# Mutations at the interface of a nanobody with an MmcQ/YjbR family protein

Target, an MmcQ/YjbR family DNA-binding protein from Porphyromonadaceae: MDIEQFRDFCLSLPHSSESMPFGEDLVVFKVVDRIFAILSLDEGEPRVSLKCSPDRVEELRARYDAVTPGYHLNKKYWNTVYLDRDLPLPLLRQLIRHSWNEASAKLTKRVRTSLALLPLEEAD

Starting nanobody (VHH): EVQLLESGGGEVQPGGSLRLSCAASGFTGRVLYQSWYRQAPGKQREWVSIIKADGGTKYAESVKGRFTISRDNAKNTLYLQMSSLRAEDTAVYYCARLVEDDSEDSGGDPSIYWGQGTLVTVKP

Modelled complex:
């Protein structure tokens, strides 16, 4: 998935937005006010930090070379995914949806109800 | 309670200099990025500069060579040294910070914090 496809996919998710509060090399994606993806373009390989449930974190890192512990983020809950490495696209879409689900779950019940936010089906 | 408080704004003649400060208090998490933004009347917010955790800096083309971002970690303060000021630099200047909350309950979620802004006016 190239950078433009990644952006388009993130923005296709419900109530999702992008901003660049720290310059053009760092794109922050939010569901409402919760960050679910941080795209880093500042050096070398383009990479994205995604939130992952602790139950899946170790399995993903062990199985896929493209999936590493979250750089500068809490490694218990965040992975860094390198977009130029071999990761199946259906899996990458699943990881993005999973991150959106994890972030949206941290919204208050009032917000989720008022916006009719439901968990996404993670698999294609 | 976390707070970012800008200071050092004021009126200045073209070609003059100002130093902005952004004092941070109440933060316990890891600071990933710090930046300056500005908003002129009737315009969108414009990114000005960033300093990364490793000390690396970047600038918007419009301020390159005239503005310098720096920090004093002991004082938990971010600075913007502005020189060769022009009328188009007139704006409210805001600092921003991306912070990883280290608490186990937060899941290590990053959050963006904004200051209140300080007005810089460059006289015609």
């Amino acid at each position: 998935m190239d950078i433009e496809q990644f952006r388009d996919f993130c923005l296709s998710l419900p109530h999702s937005s992008e901003s660049m509060p720290f310059g053009e090399d760092l794109v922050v994606f939010k569901v409402v006010d919760r960050i679910f993806a941080i795209l880093s373009l500042d050096e070398g390989e383009p990479r994205v930090s995604l939130k992952c449930s602790p139950d899946r974190v170790e399995e993903l890192r062990a199985r896929y070379d493209a999936v590493t512990p979250g750089y500068h983020l809490n490694k218990k809950y965040w992975n860094t995914v390198y977009l130029d490495r071999d990761l199946p696209l259906p899996l990458l879409r699943q990881l993005i949806r999973h991150s959106w689900n994890e972030a949206s779950a941290k919204l208050t019940k009032r917000v989720r109800t008022s916006l009719a936010l439901l968990p996404l089906e993670e698999a294609d | 309670e976390v707070q970012l408080l800008e200071s050092g704004g004021g009126e200045v003649q073209p070609g003059g200099s100002l130093r902005l400060s952004c004092a941070a208090s109440g933060f316990t998490g890891r600071v990933l990025y710090q930046s300056w933004y500005r908003q002129a009347p009737g315009k969108q917010r414009e990114w000005v500069s960033i300093i990364k955790a490793d000390g690396g800096t970047k600038y918007a083309e419009s301020v390159k060579g005239r503005f310098t971002i720096s920090r004093d970690n002991a004082k938990n303060t971010l600075y913007l040294q502005m020189s060769s000021l022009r009328a188009e630099d007139t704006a409210v200047y805001y600092c921003a910070r991306l912070v990883e909350d280290d608490s186990e309950d937060s899941g290590g979620d990053p959050s963006i914090y904004w200051g209140q802004g300080t007005l810089v006016t460059v006289k015609p």

Numbering is sequential along each chain and follows no antibody scheme. All structures and binding outcomes described here were computed, not measured.

In the starting model, binder Y33, S35, W47, I50, L98 and I112 surrounded target F22, while binder Y37 and W114 rested on target P21. CDR1 touched target H72, and CDR2 lysines paired with target D25 and D42. CDR3 covered target I35, L73 and W78 and reached the basic target residues R34, K51 and K106.

## CDR3 and its flanking contacts

In trial 1, K58N+I112G sent computed binding sharply down. Binder K58 had formed a salt bridge with target D25, and binder I112 had lain against target F22 and I35. The mutant could not be placed reliably. Losing the charge, the hydrophobic side chain or both may have been responsible.

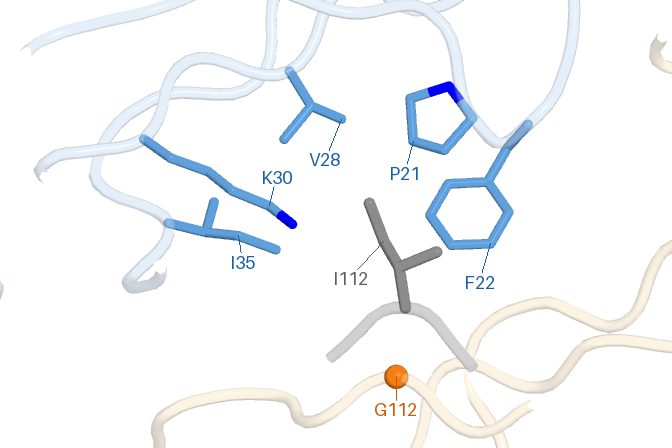
I112G, with the old side chain in gray, the new residue in orange, and target P21, F22 and I35 in blue. In every panel, a dashed line is a polar contact in that particular model; the description keeps to bonds found in a majority of the models.

Trial 2 introduced G107Y+G108Y, and computed binding went down. Both glycines had only grazed the target. Binder Y107 packed against target K106, but binder Y108 found no stable partner. The rings may have restricted the loop while offering little in return.

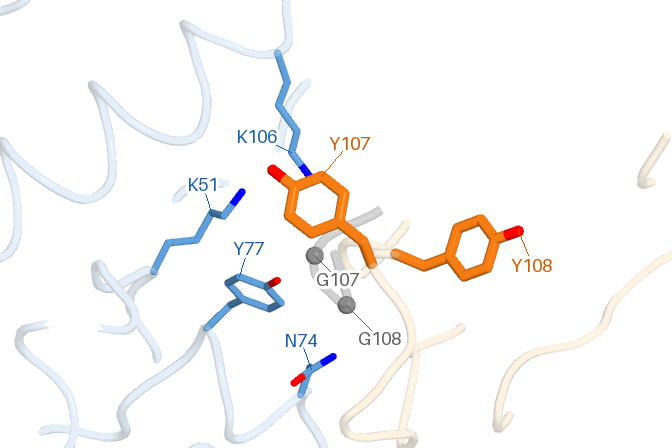
G107Y+G108Y with target K51, N74, Y77 and K106.

With D109E+I112K in trial 3, computed binding dropped steeply. Binder D109 had formed salt bridges with target R34 and K51, and binder I112 had covered target F22 and I35. No dependable model of the new complex emerged. Glutamate kept the negative charge, so lysine on a nonpolar surface seemed the likelier cause, although the two were not separated.

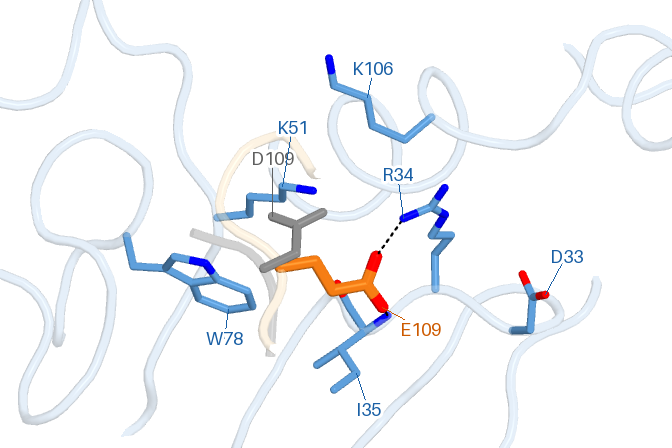
D109E with target R34, K51 and K106.

Trial 4 tested Y33E+I112V, which took computed binding far down. Binder Y33 had packed against target F22 and L26. The mutations replaced that ring with a charge and shortened binder I112, plausibly weakening the enclosure of target F22. The resulting pose was too uncertain to assign contacts.

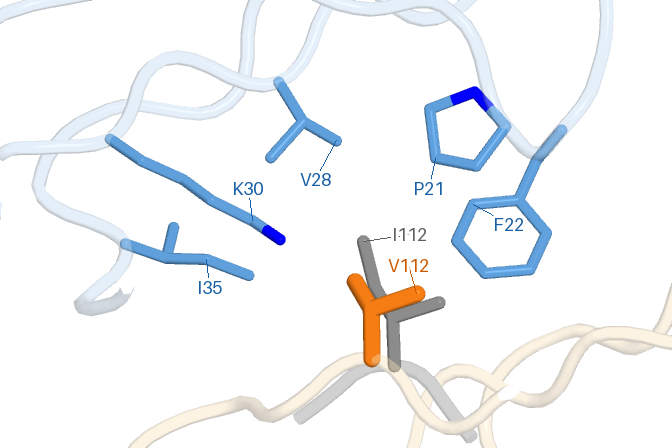
I112V with target P21, F22 and I35.

After D109P+S111E in trial 5, computed binding went down. Binder P109 lay against target I35 and W78, giving up the aspartate's salt bridges. Binder E111, replacing a serine that had brushed target I35, paired with target R34, and the loop gained backbone hydrogen bonds to target K51 and W78. These gains apparently did not offset the lost pairing with target K51 and the loss of packing between binder P110 and target I35.

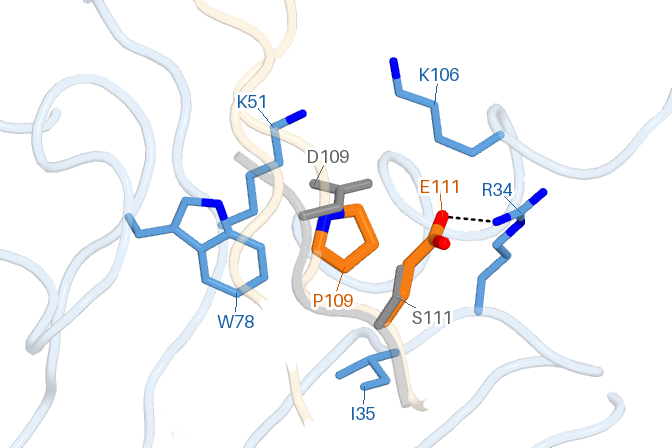
D109P+S111E with target R34, I35, K51 and W78.

## Around target L73, W78 and K106

Trial 6 made L32I+P110L in the starting design, and computed binding went up. Binder residue 32 shifted from target H72 to L73, and binder R30 lost its packing on target H72. Binder L110 touched target I35, L73 and W78, as proline had, while the backbone of binder G107 gained a hydrogen bond to target K51. Leucine may have preserved the hydrophobic contact while freeing the backbone, but its effect was not isolated. Both mutations were carried forward.

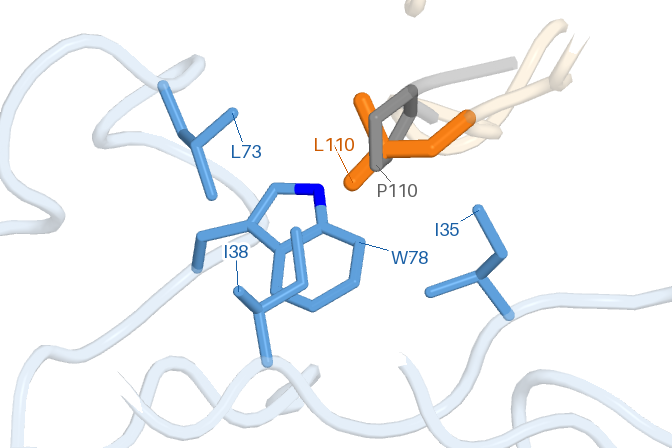
P110L with target I35, I38, L73 and W78.

G107E+L110A followed in trial 7 and raised computed binding further. Binder E107 kept the backbone bond to target K51, packed against target Y77 and K106, and formed a salt bridge with the latter, despite the nearby negative charge of target E102. Binder A110 retained only target I35. Elsewhere, binder L98 reached target I35, the binder D105 backbone bonded to target K106, and binder S111 bonded to target R34. The added contacts probably outweighed the reduced packing at position 110, and this became the best design so far.

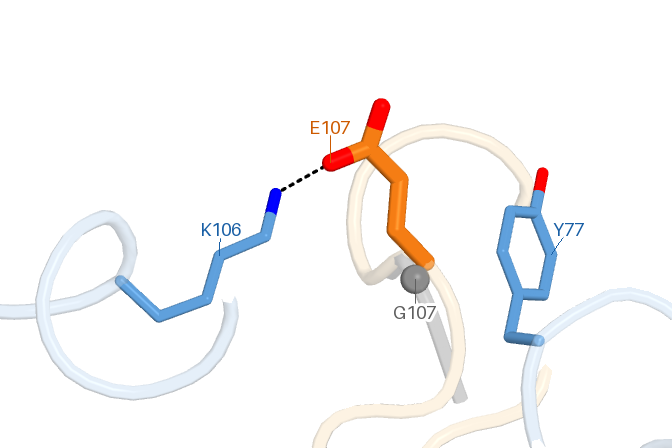
G107E with target Y77 and K106.

## The target F22 and H72 loops and neighboring surfaces

In trial 8, S35I+L98I brought computed binding down from the best design so far. Binder S35 had touched target F22 and hydrogen-bonded to the target P21 backbone, whereas isoleucine there made no lasting contact. Binder I98 kept target I35 but lost target F22, as did binder Y33. Binder S111 and I112 gained contacts with target D33 and K30, respectively, which seemingly could not replace those lost around target P21 and F22.

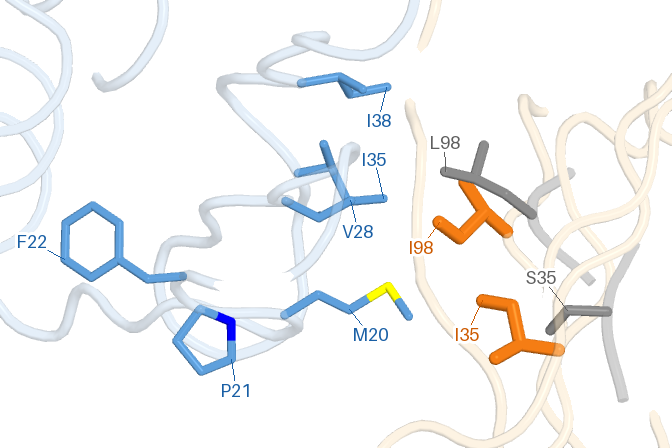
S35I+L98I with target P21, F22 and I35.

Trial 9 combined R30I+G108Q, and computed binding fell sharply. Binder R30 had by then been bonding to the target H72 backbone, and the binder G108 backbone to target W78. Both hydrogen bonds disappeared: binder I30 only skimmed target H72, and binder Q108 lay against target N74 and Y77. Binder D109 regained its salt bridge with target K51, but binder D105 and E107 lost their backbone bonds and binder L98 left target I35, suggesting a shift in CDR3.

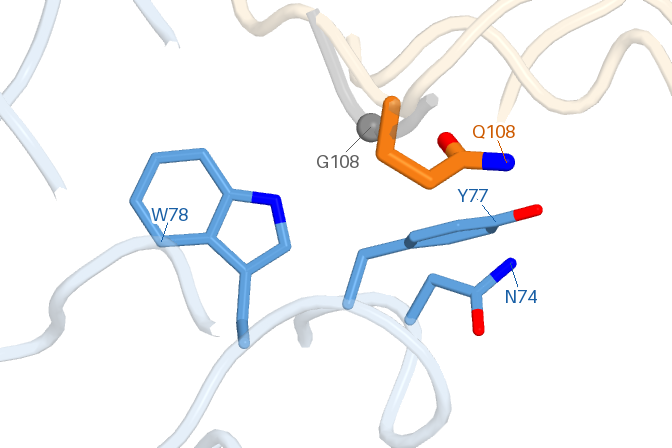
G108Q with target N74, Y77 and W78.

For S35L+K52H, in trial 10, computed binding went down. Binder L35 still touched target F22 but had no hydroxyl to offer the target P21 backbone. Binder H52 packed against target H72 in place of the lysine's salt bridge with target D42. Either polar loss could have contributed, as could the packing lost by binder I32 and I112.

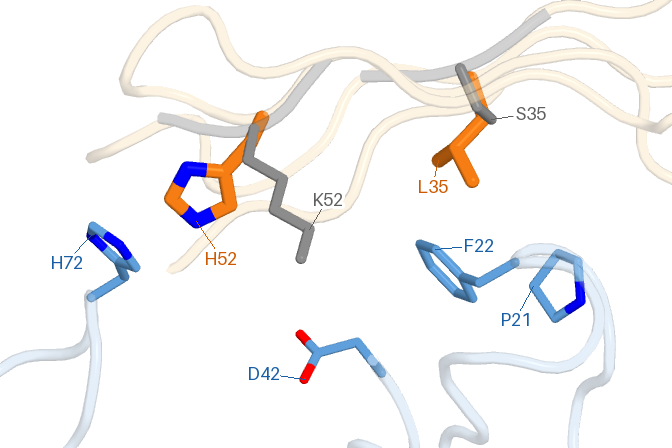
S35L+K52H with target P21, F22, D42 and H72.

## The path of CDR3 across target W78 and R34

Trial 11, D54Q+G108D+A110H, produced a large fall in computed binding. Binder Q54 stayed on target H72, and binder H110 added target L73 and W78 to the alanine's contact. Binder D108 touched target W78 without the glycine's backbone bond, and binder L98, D105 and E107 lost the same contacts as in trial 9. That shared pattern pointed toward position 108, without proving it.

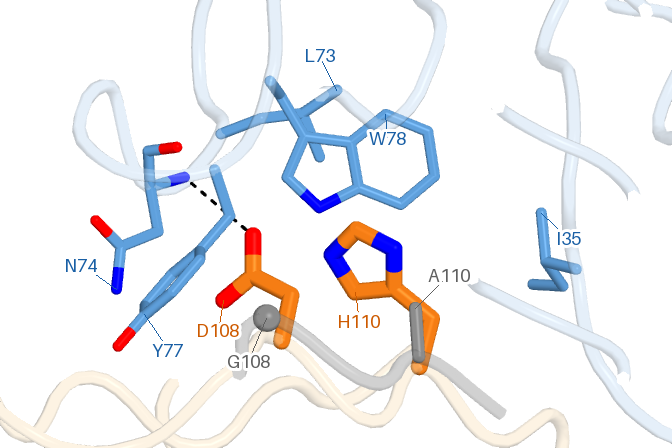
G108D+A110H with target I35, L73 and W78.

When trial 12 introduced S35T+D109Y, computed binding went down. Despite its hydroxyl, binder T35 kept only the packing on target F22, and binder Y37 bonded to the target P21 backbone instead. Binder Y109 exchanged the salt bridge with target R34 for a hydrogen bond. Binder S111 also lost target R34, and binder L98 and A110 lost target I35, consistent with a less well seated loop.

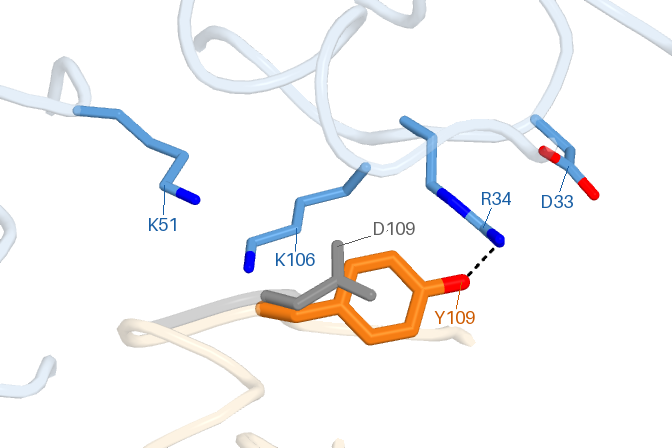
D109Y with target D33, R34, K51 and K106.

S106N+E107P lowered computed binding in trial 13. Binder residue 106 made little contact before or after. Binder P107 stayed against target Y77 but lacked the salt bridge to target K106 and the backbone bond to target K51, and binder D105 and S111 lost their hydrogen bonds. Both the missing charge and proline's rigidity may have mattered.

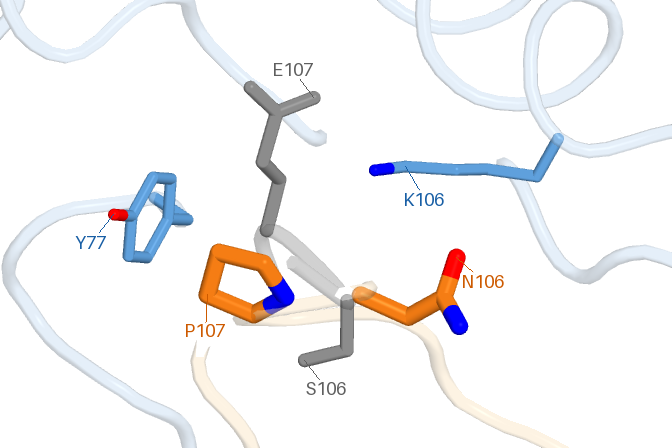
S106N+E107P with target Y77 and K106.

Trial 14 paired E100S+G108V, and computed binding declined. Binder S100 kept target L73 but lost the glutamate's packing and hydrogen bond with target N74. Binder V108 had no persistent contact, so the bond to target W78 was gone. The secondary changes matched those of trial 9, supporting the inference that this loop conformation depended on glycine.

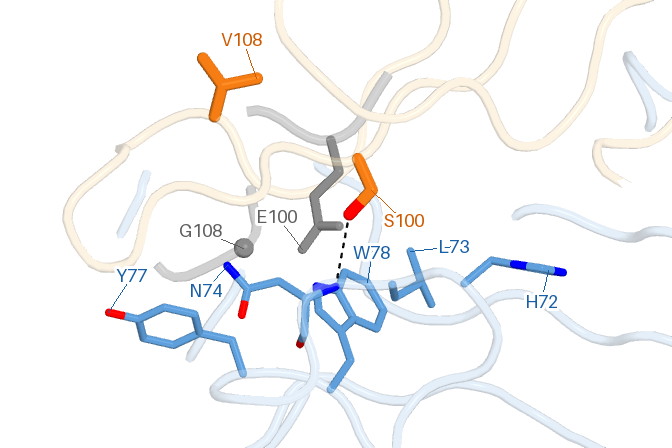
E100S+G108V with target L73, N74 and W78.

With Q34M+V99I+A110L in trial 15, computed binding went up, and the mutations were kept. Binder L110 recovered target L73 and W78, retained target I35 and added a backbone hydrogen bond to target R34, although binder L98 left target I35 and binder I112 left target V28. Binder Q34 had grazed target F22, but neither binder M34 nor I99 held a steady contact. Leucine's fuller hydrophobic packing was the simplest explanation, and any contribution from the other mutations was not evident from contacts.

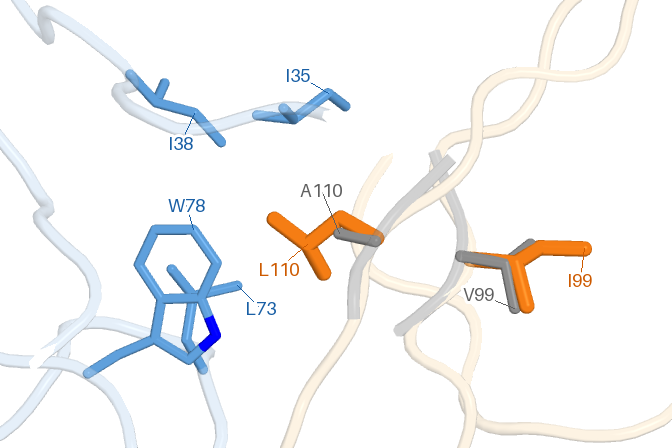
V99I+A110L with target I35, I38, L73 and W78.

## The whole interface

The best design overall came from trial 15. It carried L32I+Q34M+V99I+G107E+P110L relative to the start, and its computed binding was far higher, with a confidently modelled interface.

Final sequence: EVQLLESGGGEVQPGGSLRLSCAASGFTGRVIYMSWYRQAPGKQREWVSIIKADGGTKYAESVKGRFTISRDNAKNTLYLQMSSLRAEDTAVYYCARLIEDDSEDSEGDLSIYWGQGTLVTVKP

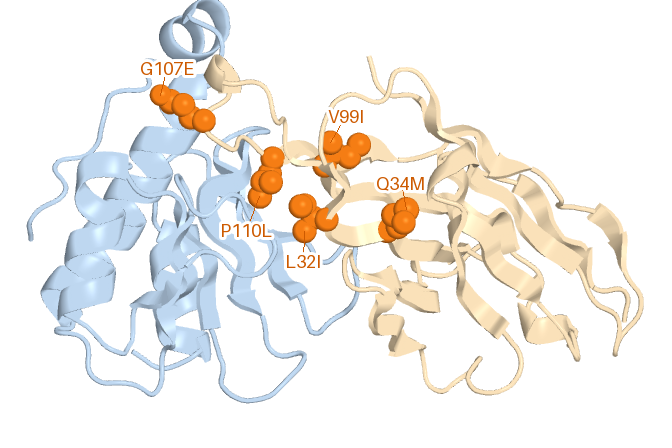
The final complex, with the target in pale blue, the binder in pale orange and side chains that differ from the start as orange spheres.

The predictions favored a binder that enclosed target P21 and F22 with aromatic and aliphatic side chains, namely binder Y33, Y37, W47, I50, L98, I112 and W114, plus a small hydrogen-bonding serine at 35. They also favored complementary charges: binder K52 and K58 faced target D42, E43 and D25, while binder E107 and D109 faced target K106 and R34. Leucine at binder position 110 suited the patch of target I35, L73 and W78, glycine at 108 accompanied the CDR3 backbone bonds, and binder R30 and E100 held the backbone of target H72 and N74.

The predictions disfavored designs that added a side chain at binder position 108, enlarged S35, shortened or charged Y33 or I112, or removed the binder's salt-bridging residues. Because every trial combined mutations, each of these preferences remained an inference.